Scientist: The target is an arginase family protein from Nonomuraea: MLAEMVGAADQRVCVDVDDDLRSTAVKVRAAVGQAQGGLLVTVGGDCGVELEPVAAARERYGDRLVVVWFDAHGDLNTPESSPSGAYHGMVLRALTGEGPEGLVAREPVAPGRIVLVGVRDLDSGEVAFVEEHGVRHLPVVDGAGLVAAIEGCGAGAPEDGGSEGREPVVYVHIDLDVLDPLVFRSVGCPTPGGLQPDQLLALVAAVAERFEVAGLGLTEYEPSRREDQELLSGLVGELVKVCAQPGRTTPR

The starting binder is: GLTDEQLRVIVIEDKDMDDEEFRELNEEIRREVVAWLRENDDDPDTRIHLIFIILSPEARRRYR

The predicted pose of the binder on its target:
Amino acid sequence: MLAEMVGAADQRVCVDVDDDLRSTAVKVRAAVGQAQGGLLVTVGGDCGVELEPVAAARERYGDRLVVVWFDAHGDLNTPESSPSGAYHGMVLRALTGEGPEGLVAREPVAPGRIVLVGVRDLDSGEVAFVEEHGVRHLPVVDGAGLVAAIEGCGAGAPEDGGSEGREPVVYVHIDLDVLDPLVFRSVGCPTPGGLQPDQLLALVAAVAERFEVAGLGLTEYEPSRREDQELLSGLVGELVKVCAQPGRTTPR
Amino acid sequence: GLTDEQLRVIVIEDKDMDDEEFRELNEEIRREVVAWLRENDDDPDTRIHLIFIILSPEARRRYR
Repeated sequence: MLAEMVGAADQRVCVDVDDDLRSTAVKVRAAVGQAQGGLLVTVGGDCGVELEPVAAARERYGDRLVVVWFDAHGDLNTPESSPSGAYHGMVLRALTGEGPEGLVAREPVAPGRIVLVGVRDLDSGEVAFVEEHGVRHLPVVDGAGLVAAIEGCGAGAPEDGGSEGREPVVYVHIDLDVLDPLVFRSVGCPTPGGLQPDQLLALVAAVAERFEVAGLGLTEYEPSRREDQELLSGLVGELVKVCAQPGRTTPR
Repeated sequence: GLTDEQLRVIVIEDKDMDDEEFRELNEEIRREVVAWLRENDDDPDTRIHLIFIILSPEARRRYR
């Protein structure tokens, strides 16, 4: 029924039981490489899978890329600083060039091109990194404030990029634990004081109205409650709609 | 109908994964995207690539 309407063209890639994260990353990179033109949307379980979509955007857009990281957590640990050793707490640091062998971006994102939104649970090593490297940290922000922060990434780094006068292109990463657990609990690490779904949508809409969106990633869904699944499917539809606005993308 | 140029879906999944809830969610998301694209069906510039990545708890634990 529904498969007859759309799904006949689906490409399927198997992850073997013996695959490690590196082997999975190779498969994700291959899928991303096939996604030329238009909006790339990644929906995955573990935020560690975001290494490859974000790295691909960095390779495509160079130093124009600004990564907007909606998350309760910083994901800025190294293997040495990580309390748990879990890669999902390291993926953003790996995108800046530091991480486990084979799981680090080849073209690093400069820390000054990262905007953390809703991050409210940082380890001490992550706080040090944010403070020392100029990572923008917006635990509370409105759309105008977020747009201004992204614009500031472009203005503040002429020395390495030749990015003067070129508009930022934004990758939107969403760990669902950025949402308040009173309204959405189907995540591994519920963290009080999160965003409401309409706040998240309004923030992403503000970004998409002002900037080209390179991609949208949604991660950390752990099924538990039917109402959360219904909320998520509707929310994703609306996020895709606001990010896929016609005529926005101009080759640069 | 929709063409492969307007919507492309790639599913990366653990072959032993038997989680109907993830498959159900993915189909709901696809349905939302399809409905939206059909409301804008004469816009050939809109292209969406959906990549669903479904890792079993075992696959995720190997690197935790």

Colleague: All structures and outcomes here are computed predictions, with nothing measured.

Scientist: What happens to binding with Asp4Asn and Glu21Met in the binder?

Colleague: Predicted binding stays about the same, so the starting design remains the current lead. Met21, in the first helix, keeps the contact with target Pro223 and also reaches Arg226 and Gln229, without evident benefit. Loop position 4 only grazes target Ala9 either way.

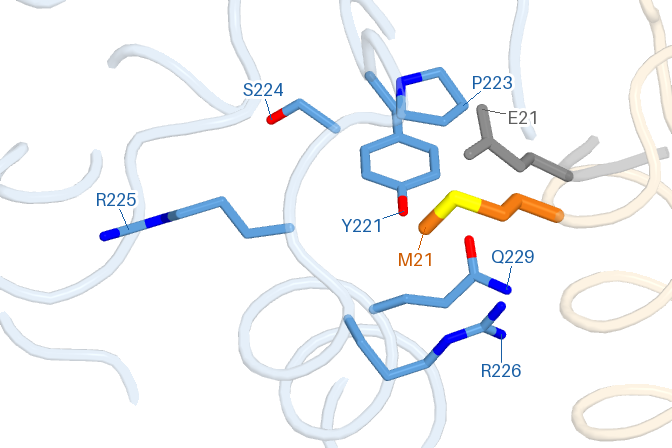
Glu21Met is shown with the old side chain gray, the new one orange, and target residues including Pro223, Arg226 and Gln229 blue. Only one of the repeated predictions is pictured each time, with dashes for its possible hydrogen bonds; the text goes by what most predictions agree on, which may be fewer bonds.

Scientist: How do Asp14Met and Glu24Tyr alter the interaction?

Colleague: The modelled interaction is greatly diminished, with no reliable placement of the binder. Glu24's salt bridge to target Arg226 is removed, while Asp14, on the first strand, only brushes the target in the current lead. Neither edit can be blamed alone.

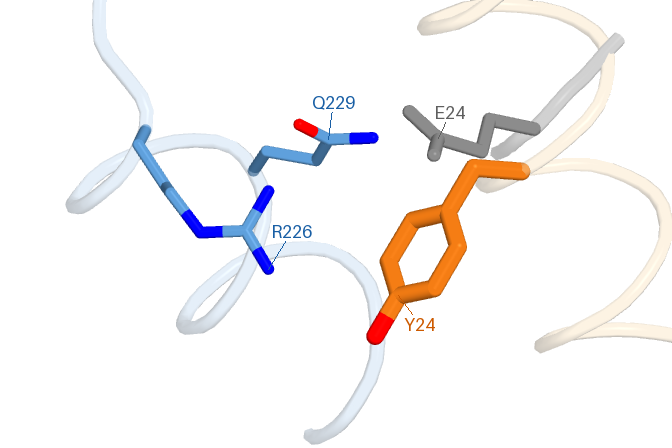
Glu24Tyr appears beside target Arg226 and Gln229.

Scientist: Do Phe22Ser and Ile48Met leave affinity intact?

Colleague: Yes, predicted affinity is roughly intact. Ser22 gives up the ring's packing against target Tyr221 and Pro223, while Met48, on the second strand, trades target Ala244 for Leu39, Val41 and Val240. These changes may offset each other. Binder Glu24 also loses its salt bridge, suggesting that it is dispensable.

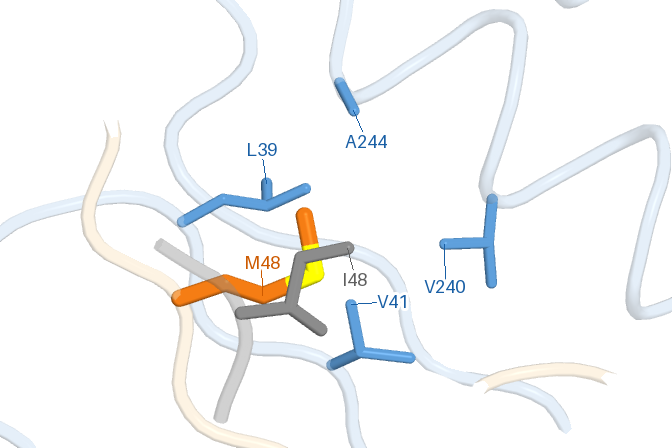
Ile48Met is drawn with target Leu39, Val41, Val240 and Ala244.

Scientist: What's the verdict on Asp4Trp with Arg64Lys?

Colleague: Strongly unfavourable in the prediction, which finds no convincing complex. The binder's terminal Arg64 pairs with target Asp46 and rests against His88. Lysine keeps the charge but may miss that geometry, or the bulky tryptophan may fit poorly near target Ala9.

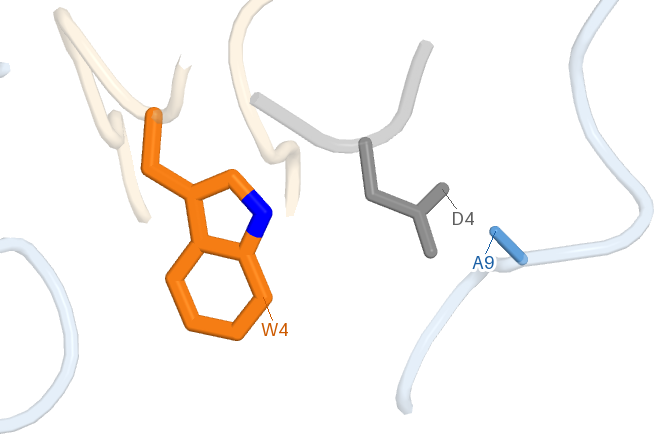
Asp4Trp is overlaid on the earlier pose near target Ala9.

Scientist: Suppose we introduce Arg8Leu and Asp16Pro. What happens?

Colleague: Predicted binding falls sharply, and the binder's position becomes uncertain. Leucine cannot reproduce Arg8's side-chain hydrogen bonds to target Gln11 and Gln34. Binder Asp16 hardly meets target Val17, but proline could distort its loop.

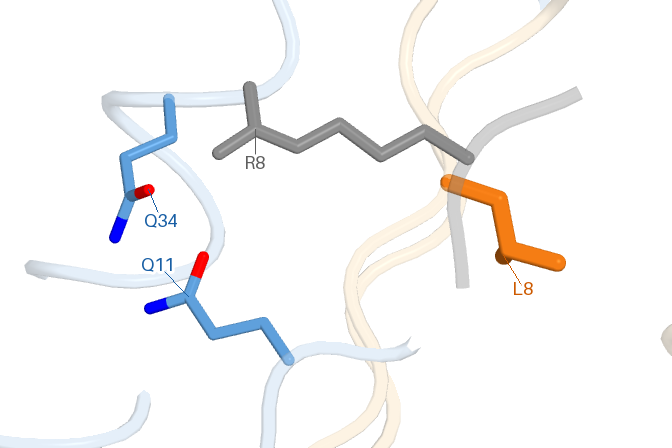
Arg8Leu is superimposed on the earlier pose beside target Gln11 and Gln34.

Scientist: How do Arg38Gly and Arg47Val affect the interaction?

Colleague: They leave the computed interaction essentially unaltered. Arg38 has only glancing contacts with target Met5 and Val6 to lose. Position 47 bonds to target Leu39 through its backbone, which valine does too.

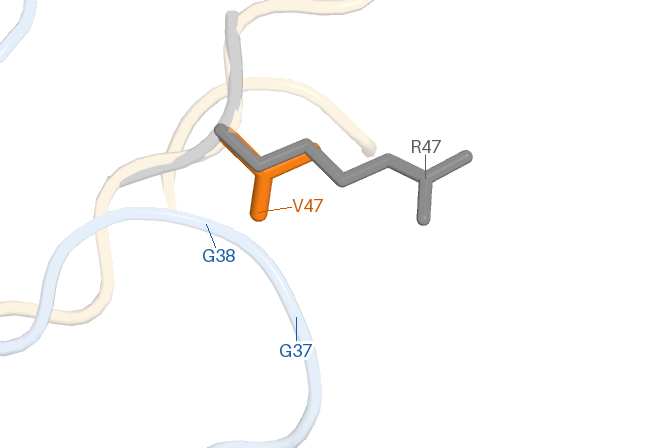
Arg47Val is shown near target Gly37 and Gly38.

Scientist: Is affinity preserved with Glu13Met and Arg30Asp?

Colleague: No, predicted affinity drops steeply, with no dependable binding arrangement. The edits remove two salt bridges, from Glu13 to target Arg12 and from Arg30 to target Asp10. The new aspartate may also repel that Asp10.

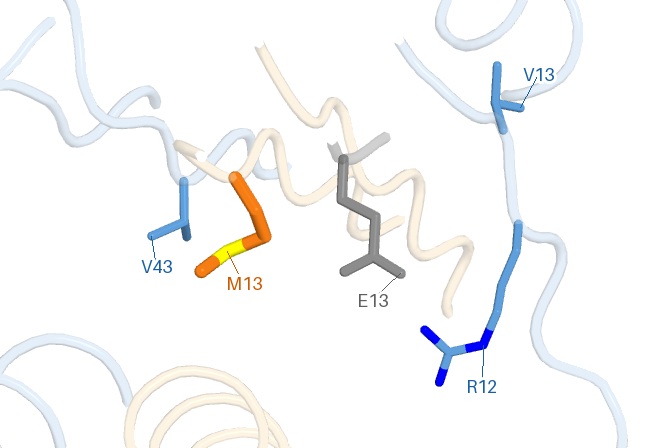
Glu13Met is laid onto the earlier pose with target Arg12, Val13 and Val43.

Scientist: What's the verdict on Arg30Ile plus Leu50Trp?

Colleague: Unfavourable, with weaker predicted binding. Trp50 extends beyond target Val41 to Val43, Val236 and Val240, but Ile30 loses the bridge to target Asp10 and makes no lasting contact. Both mutants replacing Arg30 suffer, hinting that this charge pair matters, though neither isolates it.

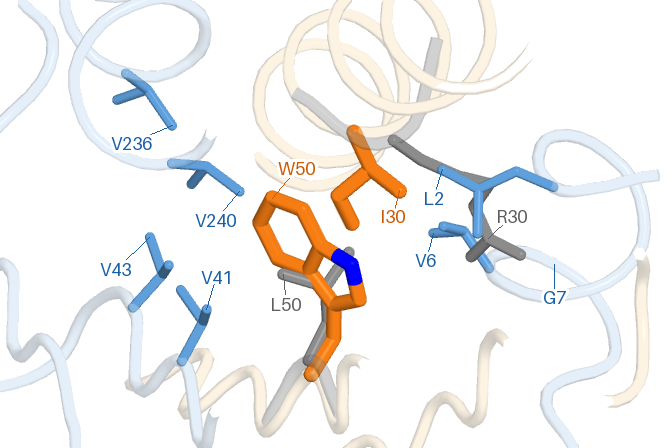
Leu50Trp and Arg30Ile appear with target residues including Val6, Val41, Val43, Val236 and Val240.

Scientist: What happens if we introduce Asp14Pro and Arg64Met?

Colleague: Binding is expected to decrease greatly, and no trustworthy complex emerges. Methionine cannot form Arg64's salt bridge with target Asp46, and proline may disrupt the first strand. Both positions also feature in earlier poor mutants, so either could be responsible.

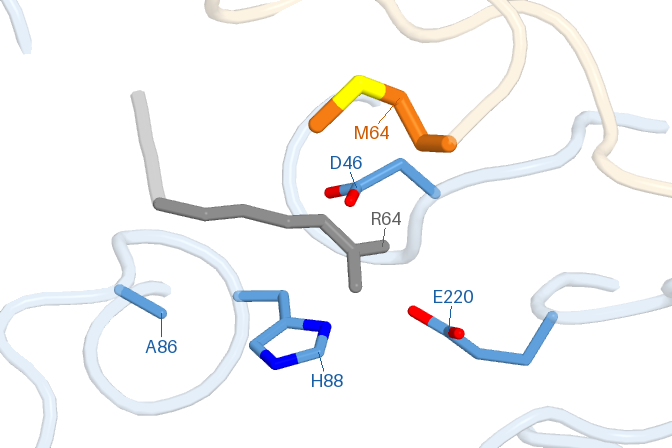
Arg64Met is overlaid on the earlier pose near target Asp46, Ala86, His88 and Glu220.

Scientist: How do Leu25His and Glu28Gly alter the interaction?

Colleague: The predicted interaction is enhanced, and this mutant becomes the current lead. Leu25 lies against target Tyr221, Gln229, Leu232 and Ser233, whereas His25 meets Pro223 and hydrogen-bonds to Gln229. Gly28 gives up bonds to target Arg226 and Ser233, while binder Ile29 gains target Tyr221 and Gln229. The first helix may settle more comfortably, but the two edits cannot be separated.

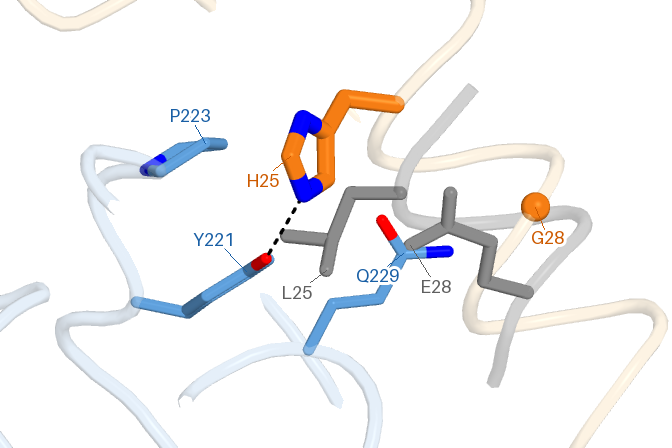
Leu25His and Glu28Gly are shown by target Tyr221, Pro223 and Gln229, with the old binder laid onto the new pose.

Scientist: Do Glu13Tyr and Arg47Trp leave that lead's affinity intact?

Colleague: No, computed affinity drops. Both positions keep their backbone bonds, and Trp47 adds contact with target Pro251. Tyr13 lies against target Arg12 and Cys14 but loses the salt bridge to Arg12, as does binder Glu27. Losing those charge pairs is a plausible cause.

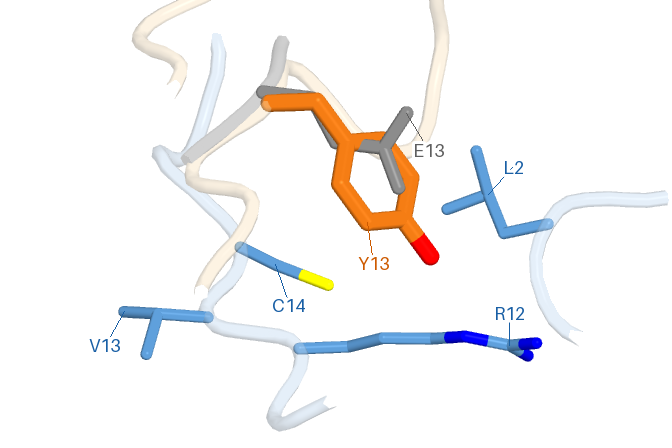
Glu13Tyr is drawn beside target Arg12, Val13 and Cys14.

Scientist: What's the verdict on Ile29Leu with Asp41Ile?

Colleague: Favourable: predicted binding improves, and both edits join the current lead. Leu29 retains target Tyr221, Gln229 and Leu232 and adds Ser233. Leucine also generally suits helices better than isoleucine. Binder loop position 41 touches target Lys241 before and after, perhaps now matching its hydrocarbon stem better. Either edit could supply the gain.

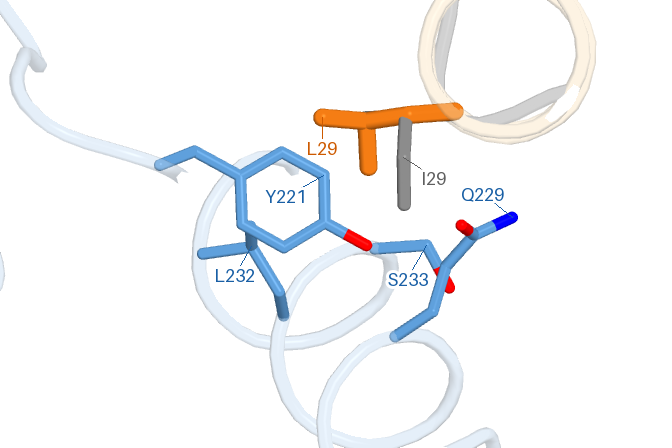
Ile29Leu appears among target Tyr221, Gln229, Leu232 and Ser233.

Scientist: What happens to binding on adding Arg60His and Tyr63His?

Colleague: Modelled binding stays about level, so the current lead is unchanged. In the second helix, His60 loses salt bridges to target Glu220 and Glu222 but touches Gly45 and Asp46. His63 keeps target Leu21 and adds a hydrogen bond to Asp46, possibly compensating.

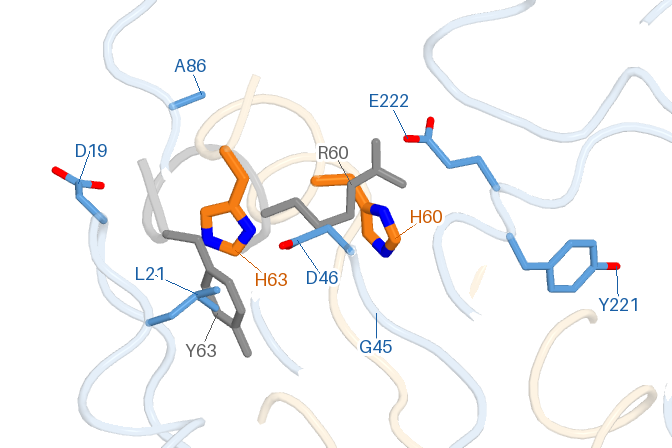
Tyr63His and Arg60His are shown near target Leu21, Gly45, Asp46 and Glu222, with the old binder overlaid on the new pose.

Scientist: How do Val9Ala and Leu55Met change the interaction?

Colleague: The predicted interaction is diminished. Binder Ala9 keeps the backbone bond to target Gln11 but loses the one to target Ala9, along with packing against Asp10. Loop position 55 scarcely touches the target either way, so alanine's weaker preference for strands seems the likelier cause.

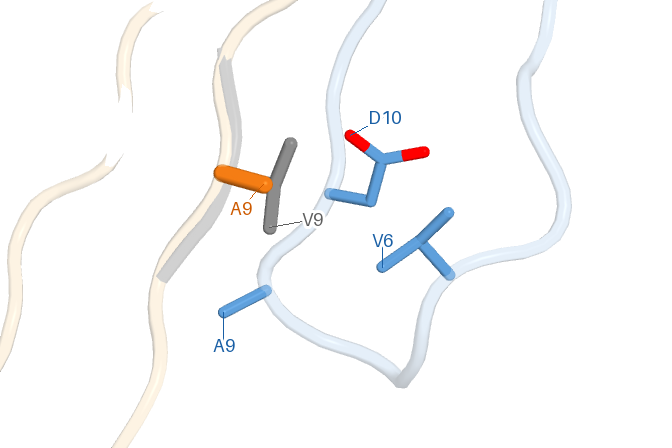
Val9Ala is drawn with target Val6, Ala9 and Asp10.

Scientist: Is affinity intact with Asp4Ile and Val11Ser?

Colleague: No, predicted affinity drops sharply and the binder shifts. Val11 pairs its backbone with target Gln11 and Val13 and leans on Arg12, whereas neither Ser11 nor Ile4 holds a stable contact. Binder Val9 also loses its bond to target Gln11. Serine may loosen the strand pairing, although Ile4 could contribute.

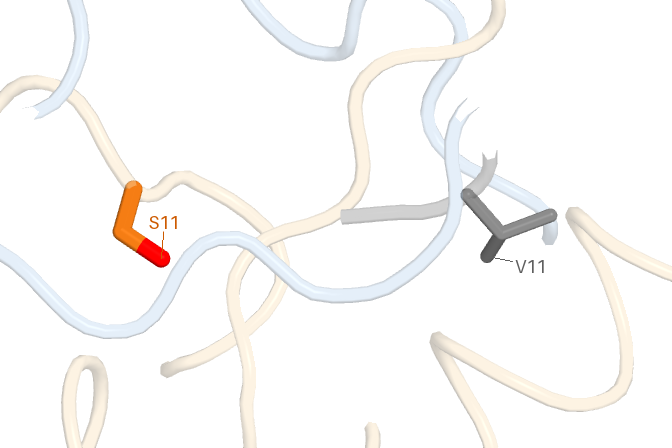
Val11Ser is shown with the old binder laid onto the new pose and no target residue close enough to draw.

Scientist: What's the verdict on Leu37Lys and Ala59Glu?

Colleague: Strongly unfavourable: predicted binding is much weaker, and the binder finds no settled position. In the current lead, Leu37 rests against target Val240 and Ala59 against target Val17. Each edit puts a charge where a nonpolar side chain meets a valine, which is probably costly, though their shares of the loss are unknown.

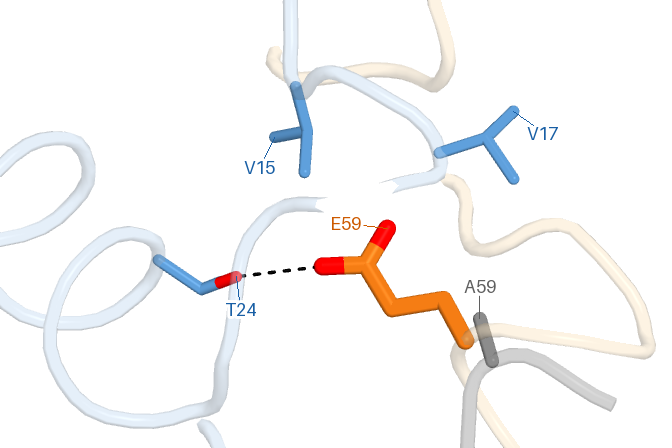
Ala59Glu appears near target Val15, Val17 and Thr24.

Scientist: What happens to binding with Val33Ser and Arg47Phe?

Colleague: Predicted binding is about unchanged, so neither is kept. Ser33 largely lets go of target Ser233 and Val236, though new contacts from binder Asn26 and Leu37 may compensate. Phe47 loses its packing against target Gly37 but preserves the backbone bond to Leu39.

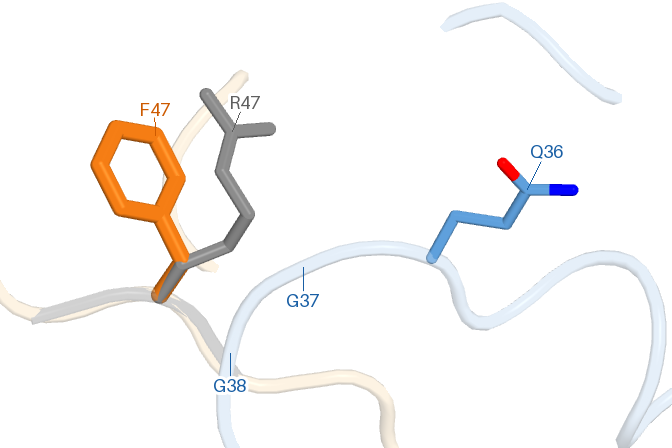
Arg47Phe is drawn beside target Gln36, Gly37 and Gly38.

Scientist: Which design comes out best overall?

Colleague: The one carrying Leu25His, Glu28Gly, Ile29Leu and Asp41Ile, which is predicted to bind far better than the start, with a confidently modelled interface. Its sequence is: GLTDEQLRVIVIEDKDMDDEEFREHNEGLRREVVAWLRENIDDPDTRIHLIFIILSPEARRRYR

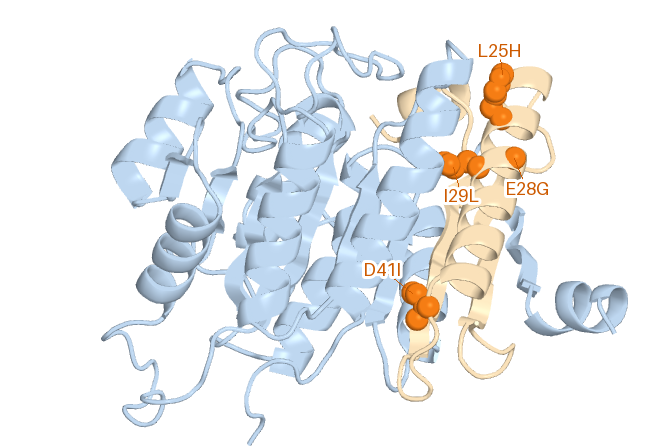
The whole final complex is shown with the target pale blue, the binder pale orange, and side chains that differ from the start as orange spheres.

Scientist: What does this target want from a binder?

Colleague: The predictions favour two binder strands that pair with the target's backbone. In the first, Val9, Val11 and Glu13 run along target Ala9 to Val15, and branched, nonpolar side chains appear preferable at positions 9 and 11. In the second, Arg47, His49, Ile51 and Ile53 pair with target Leu39 to Val43. Position 47 accepts valine or phenylalanine, while the other three are untested.

Along the first helix, the favoured combination is histidine at 25, glycine at 28 and leucine at 29, facing the target around Tyr221 and Gln229. Nonpolar Leu37 and the loop's Ile41 then meet target Val240 and Lys241. Complementary charges also look worth keeping: binder Glu13 opposite target Arg12, and binder Arg30 opposite target Asp10.

The predictions argue against prolines at binder positions 14 and 16, charges at 37 and 59, and replacing Arg64. Extra contacts from a bulky ring do not guarantee a gain. Because every mutant carries two edits, each of these single-position preferences remains an inference.